Researcher: The target is the flagellar protein FliT from Psychromonas: MRDNALQQSYIKQVKLLTGGLQRATEHEDLDQISKYEAVIEKLLTDLAGKEIPPALRLALSKLKVQHEQTSEIITEKLNDVKSALVNLNKSKKRMGAYSQSSITNIIVKA

The starting binder is a nanobody, numbered sequentially along its chain: QVQLVESGGGLVQPGRSLRLSCAASGYNFSNYRMAWYRQAPGKQRELVASIIGDTYIKYADSVKGRFTISRDNGKNTVYLQMNSLKPEDTAVYYCNVKRHNYWGQGTQVTVSS

This is the structural model for those sequences.
């Protein structure tokens, strides 16, 4: 990548993605995070196999750090959902006790 | 082998300060949530503060404005600065990496007149 204008265009784009992903992560806006992830994937695909200048490499390393922090927050939210589902399954077992035929007859015919 | 070692606990009077340290070894945790929990006798373990990077910080309501979590990536260490300590802060304080469920052995903090 020898064109200085092209290099600066990529650096600007990477910095905008980093800031945007940071803001979306701070707000836990999963829809915006998903949109930034798609743009980042396309950018990395476009850069695949190209020689990366030092200034662009630095910008990409900062984006990588932000992306890793975003991934940690998403993983925590997934784990919270898994825990909530476990608690719901325990509640469903307790509700099964209400489904015994003597109890069911009282509830259904009311 | 991952190790978490807490230090800096002790007996202090109300209104005083302590600084806890959690030295991590065996892994770079700069992008993982490092957290401080505490457990008083007869109570459930509760989150006190947590940090990812240097941006994503959370505090329990009971410690906001008095406690500050921070990190030194060069030392792979997380700190808890505890100011304006109250008897209610008396507990064993644990360092934790939530994603891997790693826990330190804890450090006792006792706030008593």
């Amino acid at each position: 990548m020898r064109d200085n204008a092209l290099q600066q265009s990529y650096i600007k784009q990477v910095k905008l993605l980093t800031g945007g992903l940071q803001r979306a992560t701070e707000h836990e806006d999963l829809d915006q995070i998903s949109k930034y992830e798609a743009v980042i994937e396309k950018l990395l695909t476009d850069l695949a196999g190209k020689e990366i200048p030092p200034a662009l490499r630095l910008a990409l390393s900062k984006l990588k750090v932000q992306h890793e922090q975003t991934s940690e927050i998403i993983t925590e939210k997934l784990n919270d959902v898994k825990s909530a589902l476990v608690n719901l399954n325990k509640s469903k077992k307790r509700m099964g006790a209400y489904s015994q035929s003597s109890i069911t007859n009282i509830i259904v015919k009311a | 082998q991952v190790q978490l070692v807490e230090s800096g606990g002790g007996l202090v009077q109300p209104g005083r300060s302590l600084r806890l340290s959690c030295a991590a070894s065996g892994y770079n945790f700069s992008n993982y949530r490092m957290a401080w929990y505490r457990q008083a006798p007869g109570k459930q373990r509760e989150l006190v503060a947590s940090i990812i990077g240097d941006t994503y910080i959370k505090y329990a309501d009971s410690v906001k404005g008095r406690f500050t979590i921070s990190r030194d990536n060069g030392k792979n260490t997380v700190y808890l600065q505890m100011n304006s300590l109250k008897p209610e802060d008396t507990a064993v304080y644990y360092c934790n990496v939530k994603r891997h469920n790693y826990w330190g052995q804890g450090t006792q903090v006792t706030v008593s007149s």

Where is the site?

Modeller: It is mostly helical, spanning target residues Gln22 to Glu28 and Val65 to Asn79. Every structure and binding effect here is computed, not measured. The starting nanobody has no reliable modelled placement.

Researcher: What does Arg33→Lys + Ile52→Gly + Lys58→His do to the nanobody?

Modeller: It is predicted to bind worse. Neither version of these CDR1 and CDR2 residues is placed reliably, so contacts cannot say why. The start remains the working design.

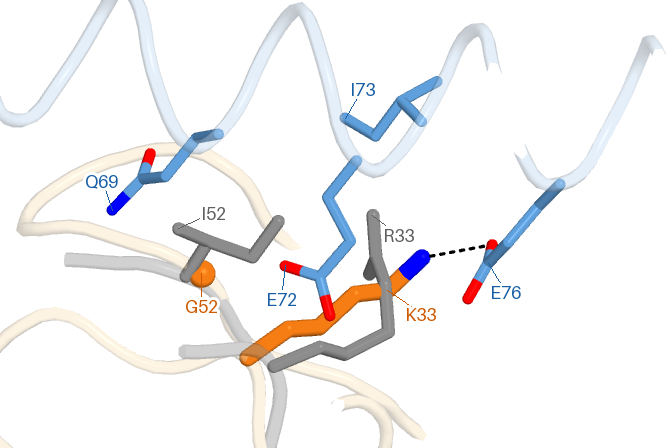
Arg33→Lys and Ile52→Gly, old binder overlaid on the new pose, with old side chains gray, new ones orange and target Gln69, Glu72, Ile73 and Glu76 blue. Only one of the repeated predictions is pictured each time, with dashes for its possible hydrogen bonds; the discussion ignores those that don't recur across predictions.

Researcher: And Ile52→Leu + Arg99→Asn?

Modeller: Predicted binding is improved, and this becomes the working design. A defined pose appears, with Leu52 against the target's Gln69, Glu72 and Ile73. In CDR3, Asn99 rests along Glu72, Thr75 and Glu76, hydrogen bonding to Asn79 and to Glu72, backbone included. Either substitution could be responsible.

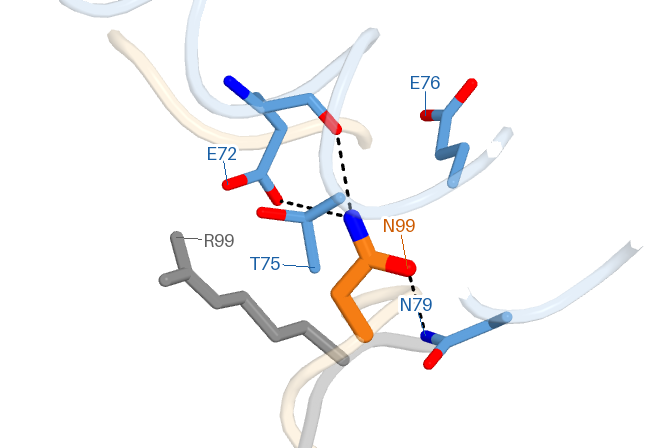
Arg99→Asn beside target Glu72, Thr75, Glu76 and Asn79.

Researcher: What about Tyr32→Phe + Leu52→Asn?

Modeller: That is strongly disfavored by the calculation, and the pose becomes uncertain. Tyr32 only grazes the target's Glu72, so the likelier cost is putting a polar amide where leucine covers Ile73.

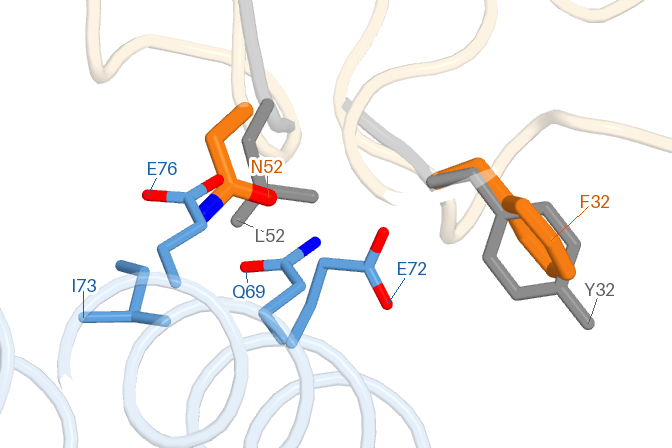
Leu52→Asn and Tyr32→Phe, overlaid on the earlier pose, near target Gln69, Glu72 and Ile73.

Researcher: How does Arg33→Val + Leu52→Gln + Tyr56→His fare?

Modeller: It is predicted to bind far worse, with no dependable placement. It gives up Arg33's salt bridge to the target's Glu76, Leu52's nonpolar surface, and the Tyr56 ring that lies across Thr25, Glu26, Gln69 and Ile73. Their shares cannot be separated.

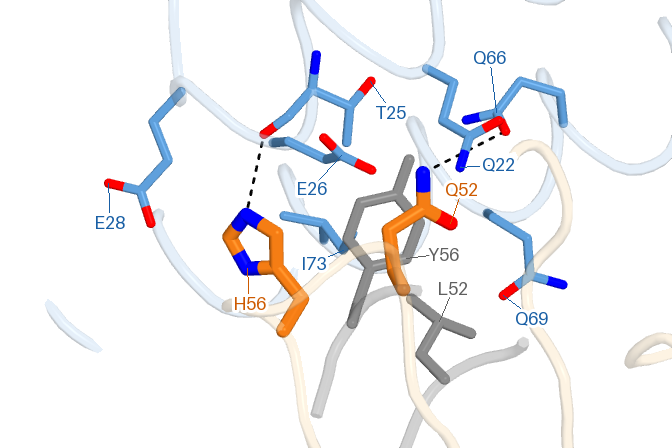
Tyr56→His and Leu52→Gln near target Thr25, Glu26, Gln69 and Ile73.

Researcher: Take Tyr32→Lys + Thr55→His.

Modeller: This is superior by the score, and both carry forward. Lys32 turns a glancing touch into a salt bridge with the target's Glu72, plausibly suiting this acidic surface. His55 keeps threonine's hydrogen bond to Gln22 and leans on that residue instead of Glu26. The binder's Asn31 also gains a hydrogen bond to Gln69, and its Lys98 reaches Glu76.

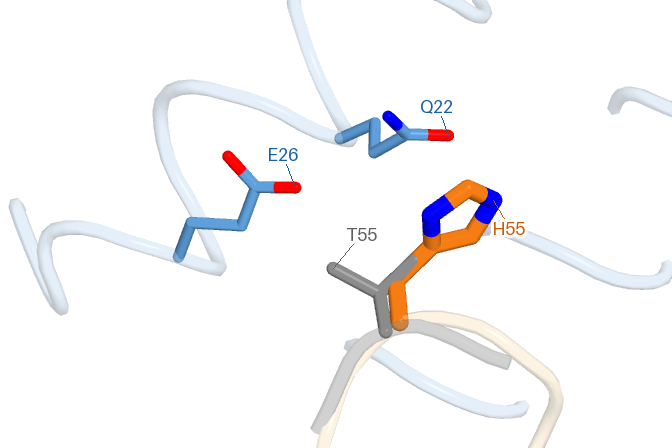
Thr55→His beside target Gln22 and Glu26.

Researcher: What comes of Arg33→His + Gly53→Asn + His100→Tyr?

Modeller: The set is predicted to stabilize the complex and joins the working design. His33 trades the salt bridge with the target's Glu76 for a hydrogen bond and adds contact with Ile73. Asn53 and Tyr100 hydrogen bond to Gln69 and Glu72 respectively, which their predecessors only brush. The binder's Tyr56 now bonds to Glu28 instead of Gln66 and the Gln22 backbone, while Asn31 loses its bond to Gln69. The gain may reflect a closer overall fit.

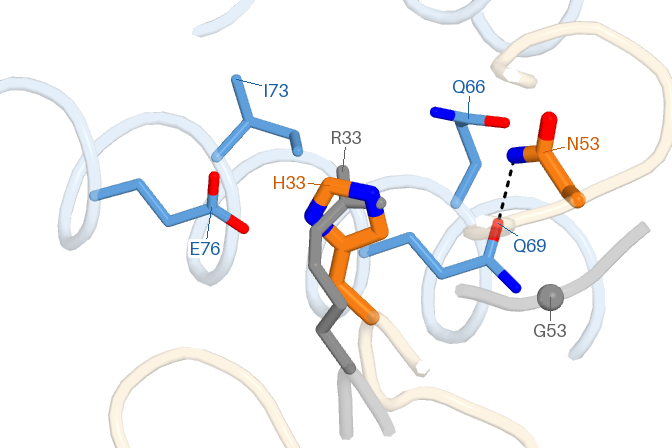
Arg33→His and Gly53→Asn near target Gln69, Ile73 and Glu76.

Researcher: And His33→Phe + Asn99→Gly?

Modeller: Predicted binding is sharply reduced, and the pose is unresolved. Phenylalanine cannot make His33's hydrogen bond to the target's Glu76, and glycine has no side chain to reach Asn79. Either loss could matter.

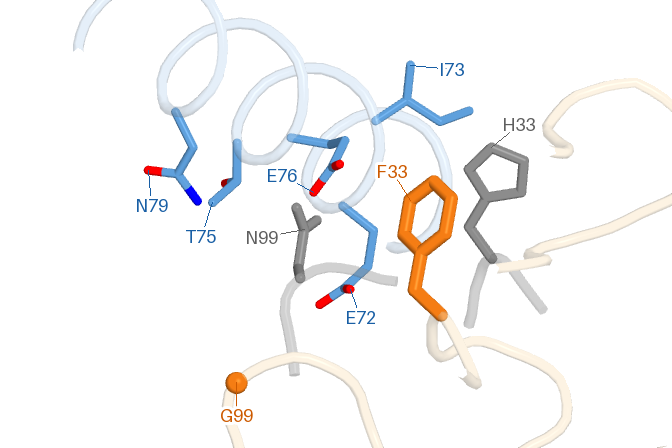
His33→Phe and Asn99→Gly near target Glu72, Ile73, Glu76 and Asn79.

Researcher: What does Tyr56→Arg + Asn99→Arg give?

Modeller: It is far inferior by the score, with no trustworthy pose. Tyr56's ring and Asn99's compact amide both go. Although target glutamates lie near each, positive charge apparently cannot replace their fit.

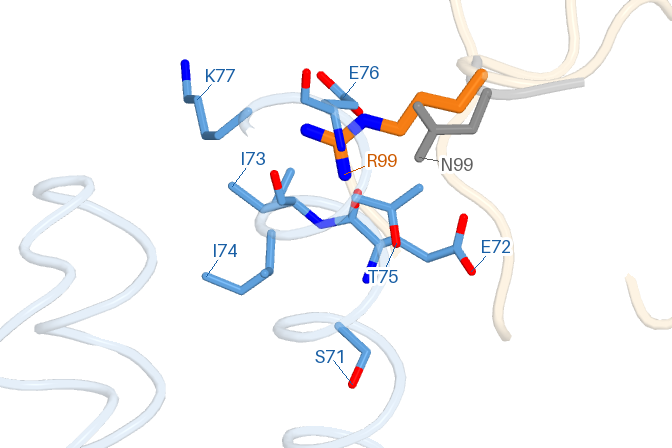
Asn99→Arg, overlaid on the earlier pose, near target Glu72, Thr75 and Glu76.

Researcher: Consider His33→Arg + Asn99→Arg + Tyr100→His.

Modeller: These returns to starting residues are predicted to destabilize the complex greatly, leaving its placement uncertain. Arg33 and His100 both occur in earlier well-placed designs, so suspicion falls on Arg99, perhaps too long for asparagine's spot by the target's Glu72 backbone and Asn79.

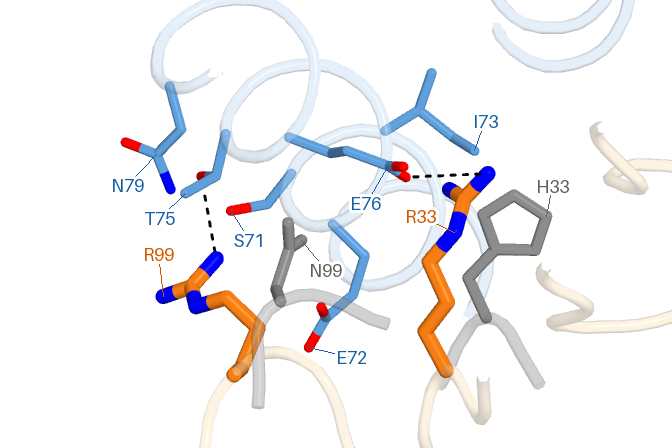
Asn99→Arg and His33→Arg near target Glu72, Ile73, Glu76 and Asn79.

Researcher: What about Lys32→Glu + Tyr100→Asp?

Modeller: The pair is predicted to bind much worse and has no settled pose. Lys32's salt bridge and Tyr100's hydrogen bond both go to the target's Glu72, which would probably repel the acids replacing them.

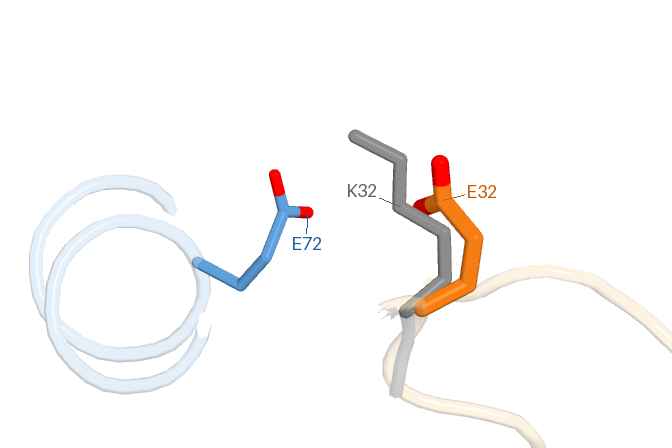
Lys32→Glu, overlaid on the earlier pose, beside target Glu72.

Researcher: And Ser30→Pro + Tyr56→Phe + Tyr100→Phe?

Modeller: Predicted binding is reduced, though the pose survives. Pro30, like serine, just skims the target's Gln69. Phe56 keeps the ring contacts but cannot hydrogen bond to Glu28, and Phe100 loses its hold on Glu72. Elsewhere, the binder's His55 loses its bond to Gln22, while Asn31 and Asn99 gain bonds to Gln69 and Glu72. The missing hydroxyls are a plausible cause.

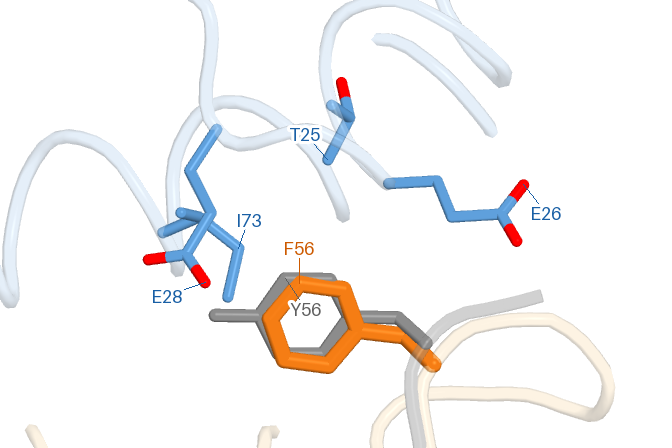
Tyr56→Phe beside target Thr25, Glu26, Glu28 and Ile73.

Researcher: How does Asn53→Lys + Tyr100→Lys do?

Modeller: The calculation disfavors it heavily and finds no convincing placement. Asn53 hydrogen bonds to the target's Gln69 and Tyr100 to Glu72. Lysine can donate hydrogen bonds too, so its length and flexibility may be the problem at either position.

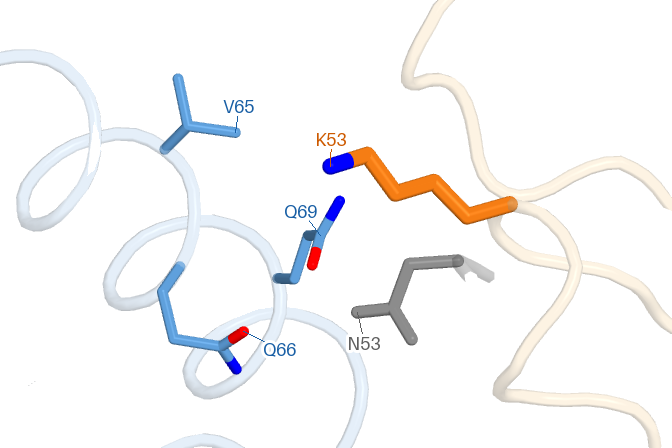
Asn53→Lys near target Val65, Gln66 and Gln69.

Researcher: Take Asn31→Val + Lys32→Arg + Tyr100→His.

Modeller: Predicted binding is essentially unchanged, so the working design stays. Val31 gives up a hydrogen bond to the target's Glu68 but nestles against Val65, Glu68 and Gln69. Arg32 keeps the salt bridge to Glu72, and His100 the hydrogen bond. Preserving that chemistry seems sufficient here.

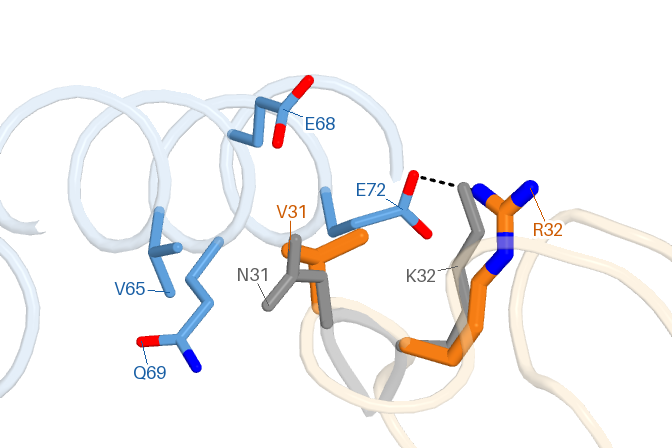
Asn31→Val and Lys32→Arg near target Val65, Glu68, Gln69 and Glu72.

Researcher: What does His55→Lys + Tyr100→Met do?

Modeller: It is markedly inferior by the score. Lys55 still touches the target's Gln22 but without a hydrogen bond, Met100 makes no lasting contact, and the binder's Asn99 loses its bond to Asn79. These polar losses probably add up.

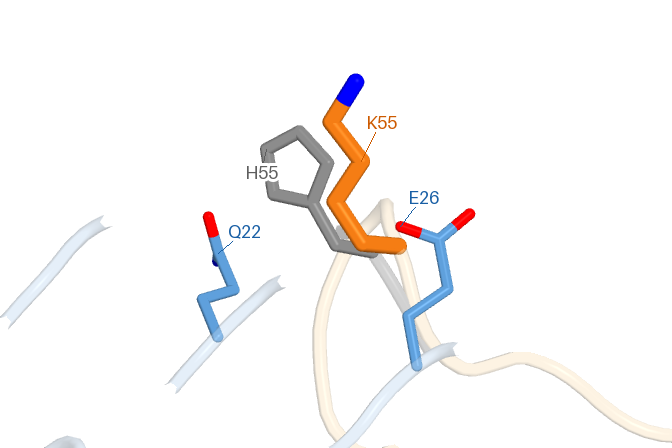
His55→Lys beside target Gln22 and Glu26.

Researcher: And Ser30→Gly + Leu52→Asn?

Modeller: This is predicted to bind far worse, with the pose again in doubt. Ser30 hardly meets the target, whereas Leu52 sits against its Gln69 and Ile73. As with the earlier amides at 52, lost hydrophobic contact is the likely explanation.

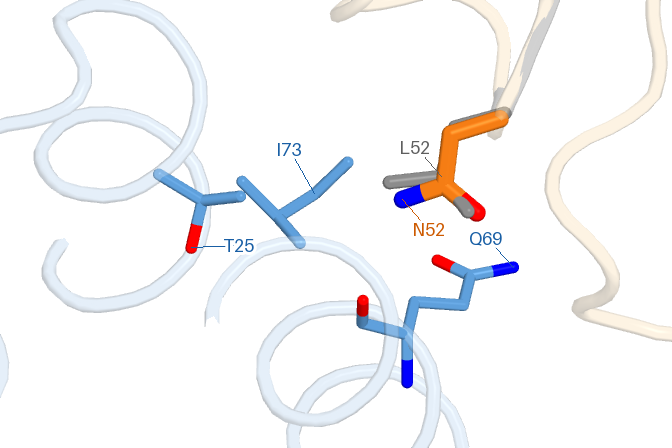
Leu52→Asn, overlaid on the earlier pose, near target Thr25, Gln69 and Ile73.

Researcher: What about His33→Asn + Tyr56→Thr?

Modeller: Predicted binding is greatly reduced, and no clear pose remains. His33 covers the target's Ile73 and Glu76, while Tyr56 spans Thr25, Glu26, Glu28 and Ile73. The smaller replacements can hydrogen bond but probably cannot fill that space.

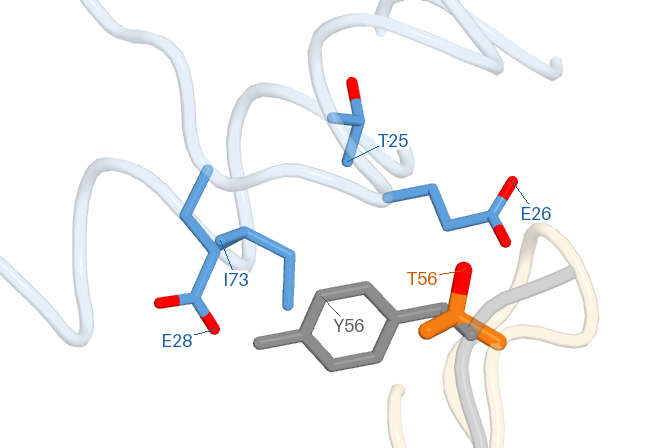
Tyr56→Thr, overlaid on the earlier pose, near target Thr25, Glu26, Glu28 and Ile73.

Researcher: And Tyr56→Thr + Lys98→Asn?

Modeller: That is predicted to destabilize the complex severely, with no firm placement. Lys98's contact with the target's Glu76 goes along with the Tyr56 ring. Threonine at 56 is shared with the previous step, which implicates it without isolating it.

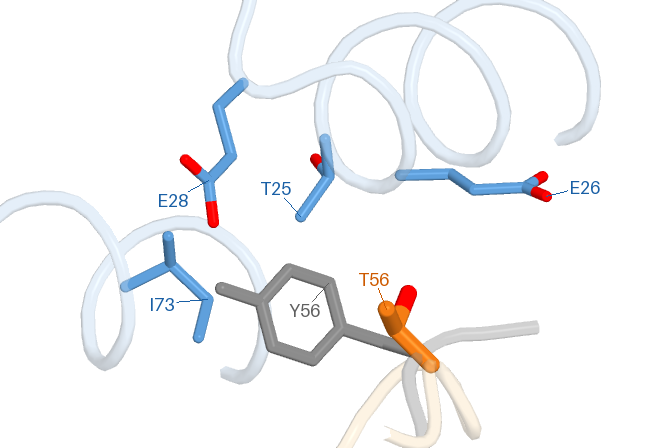
Tyr56→Thr on the earlier pose, with target Thr25, Glu26, Glu28 and Ile73.

Researcher: Which design is best overall?

Modeller: The one carrying Tyr32→Lys + Arg33→His + Ile52→Leu + Gly53→Asn + Thr55→His + Arg99→Asn + His100→Tyr. It is predicted to bind far better than the start, with moderate confidence in its interface.

Its sequence is: QVQLVESGGGLVQPGRSLRLSCAASGYNFSNKHMAWYRQAPGKQRELVASILNDHYIKYADSVKGRFTISRDNGKNTVYLQMNSLKPEDTAVYYCNVKNYNYWGQGTQVTVSS

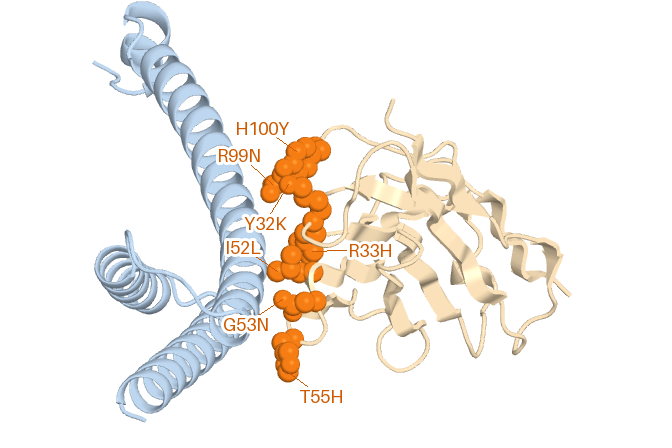
The final complex, target pale blue and binder pale orange, with side chains that differ from the start as orange spheres.

Researcher: What does this target want from a binder?

Modeller: Substitutions come in groups, so individual roles are inferred. The predictions favor covering the target's Ile73 with leucine at binder position 52 and a large aromatic ring at 56, preferably tyrosine for its hydrogen bond to Glu28. The binder's Lys58 forms a salt bridge to that same glutamate, and Lys98 lies against Glu76.

Around these, they favor well-fitted polar partners: lysine or arginine at 32 and tyrosine or histidine at 100 for Glu72, histidine at 33 for Glu76, asparagine at 53 for Gln69, histidine at 55 for Gln22, and asparagine at 99 for the Glu72 backbone and Asn79. Position 31 appears to accept asparagine or valine.

They disfavor acids facing Glu72, polar amides at 52, losing the large ring at 56, and nonpolar residues at 100. Despite the target's many glutamates, they also disfavor designs with long, positively charged side chains at 53, 55, 56, 99 or 100.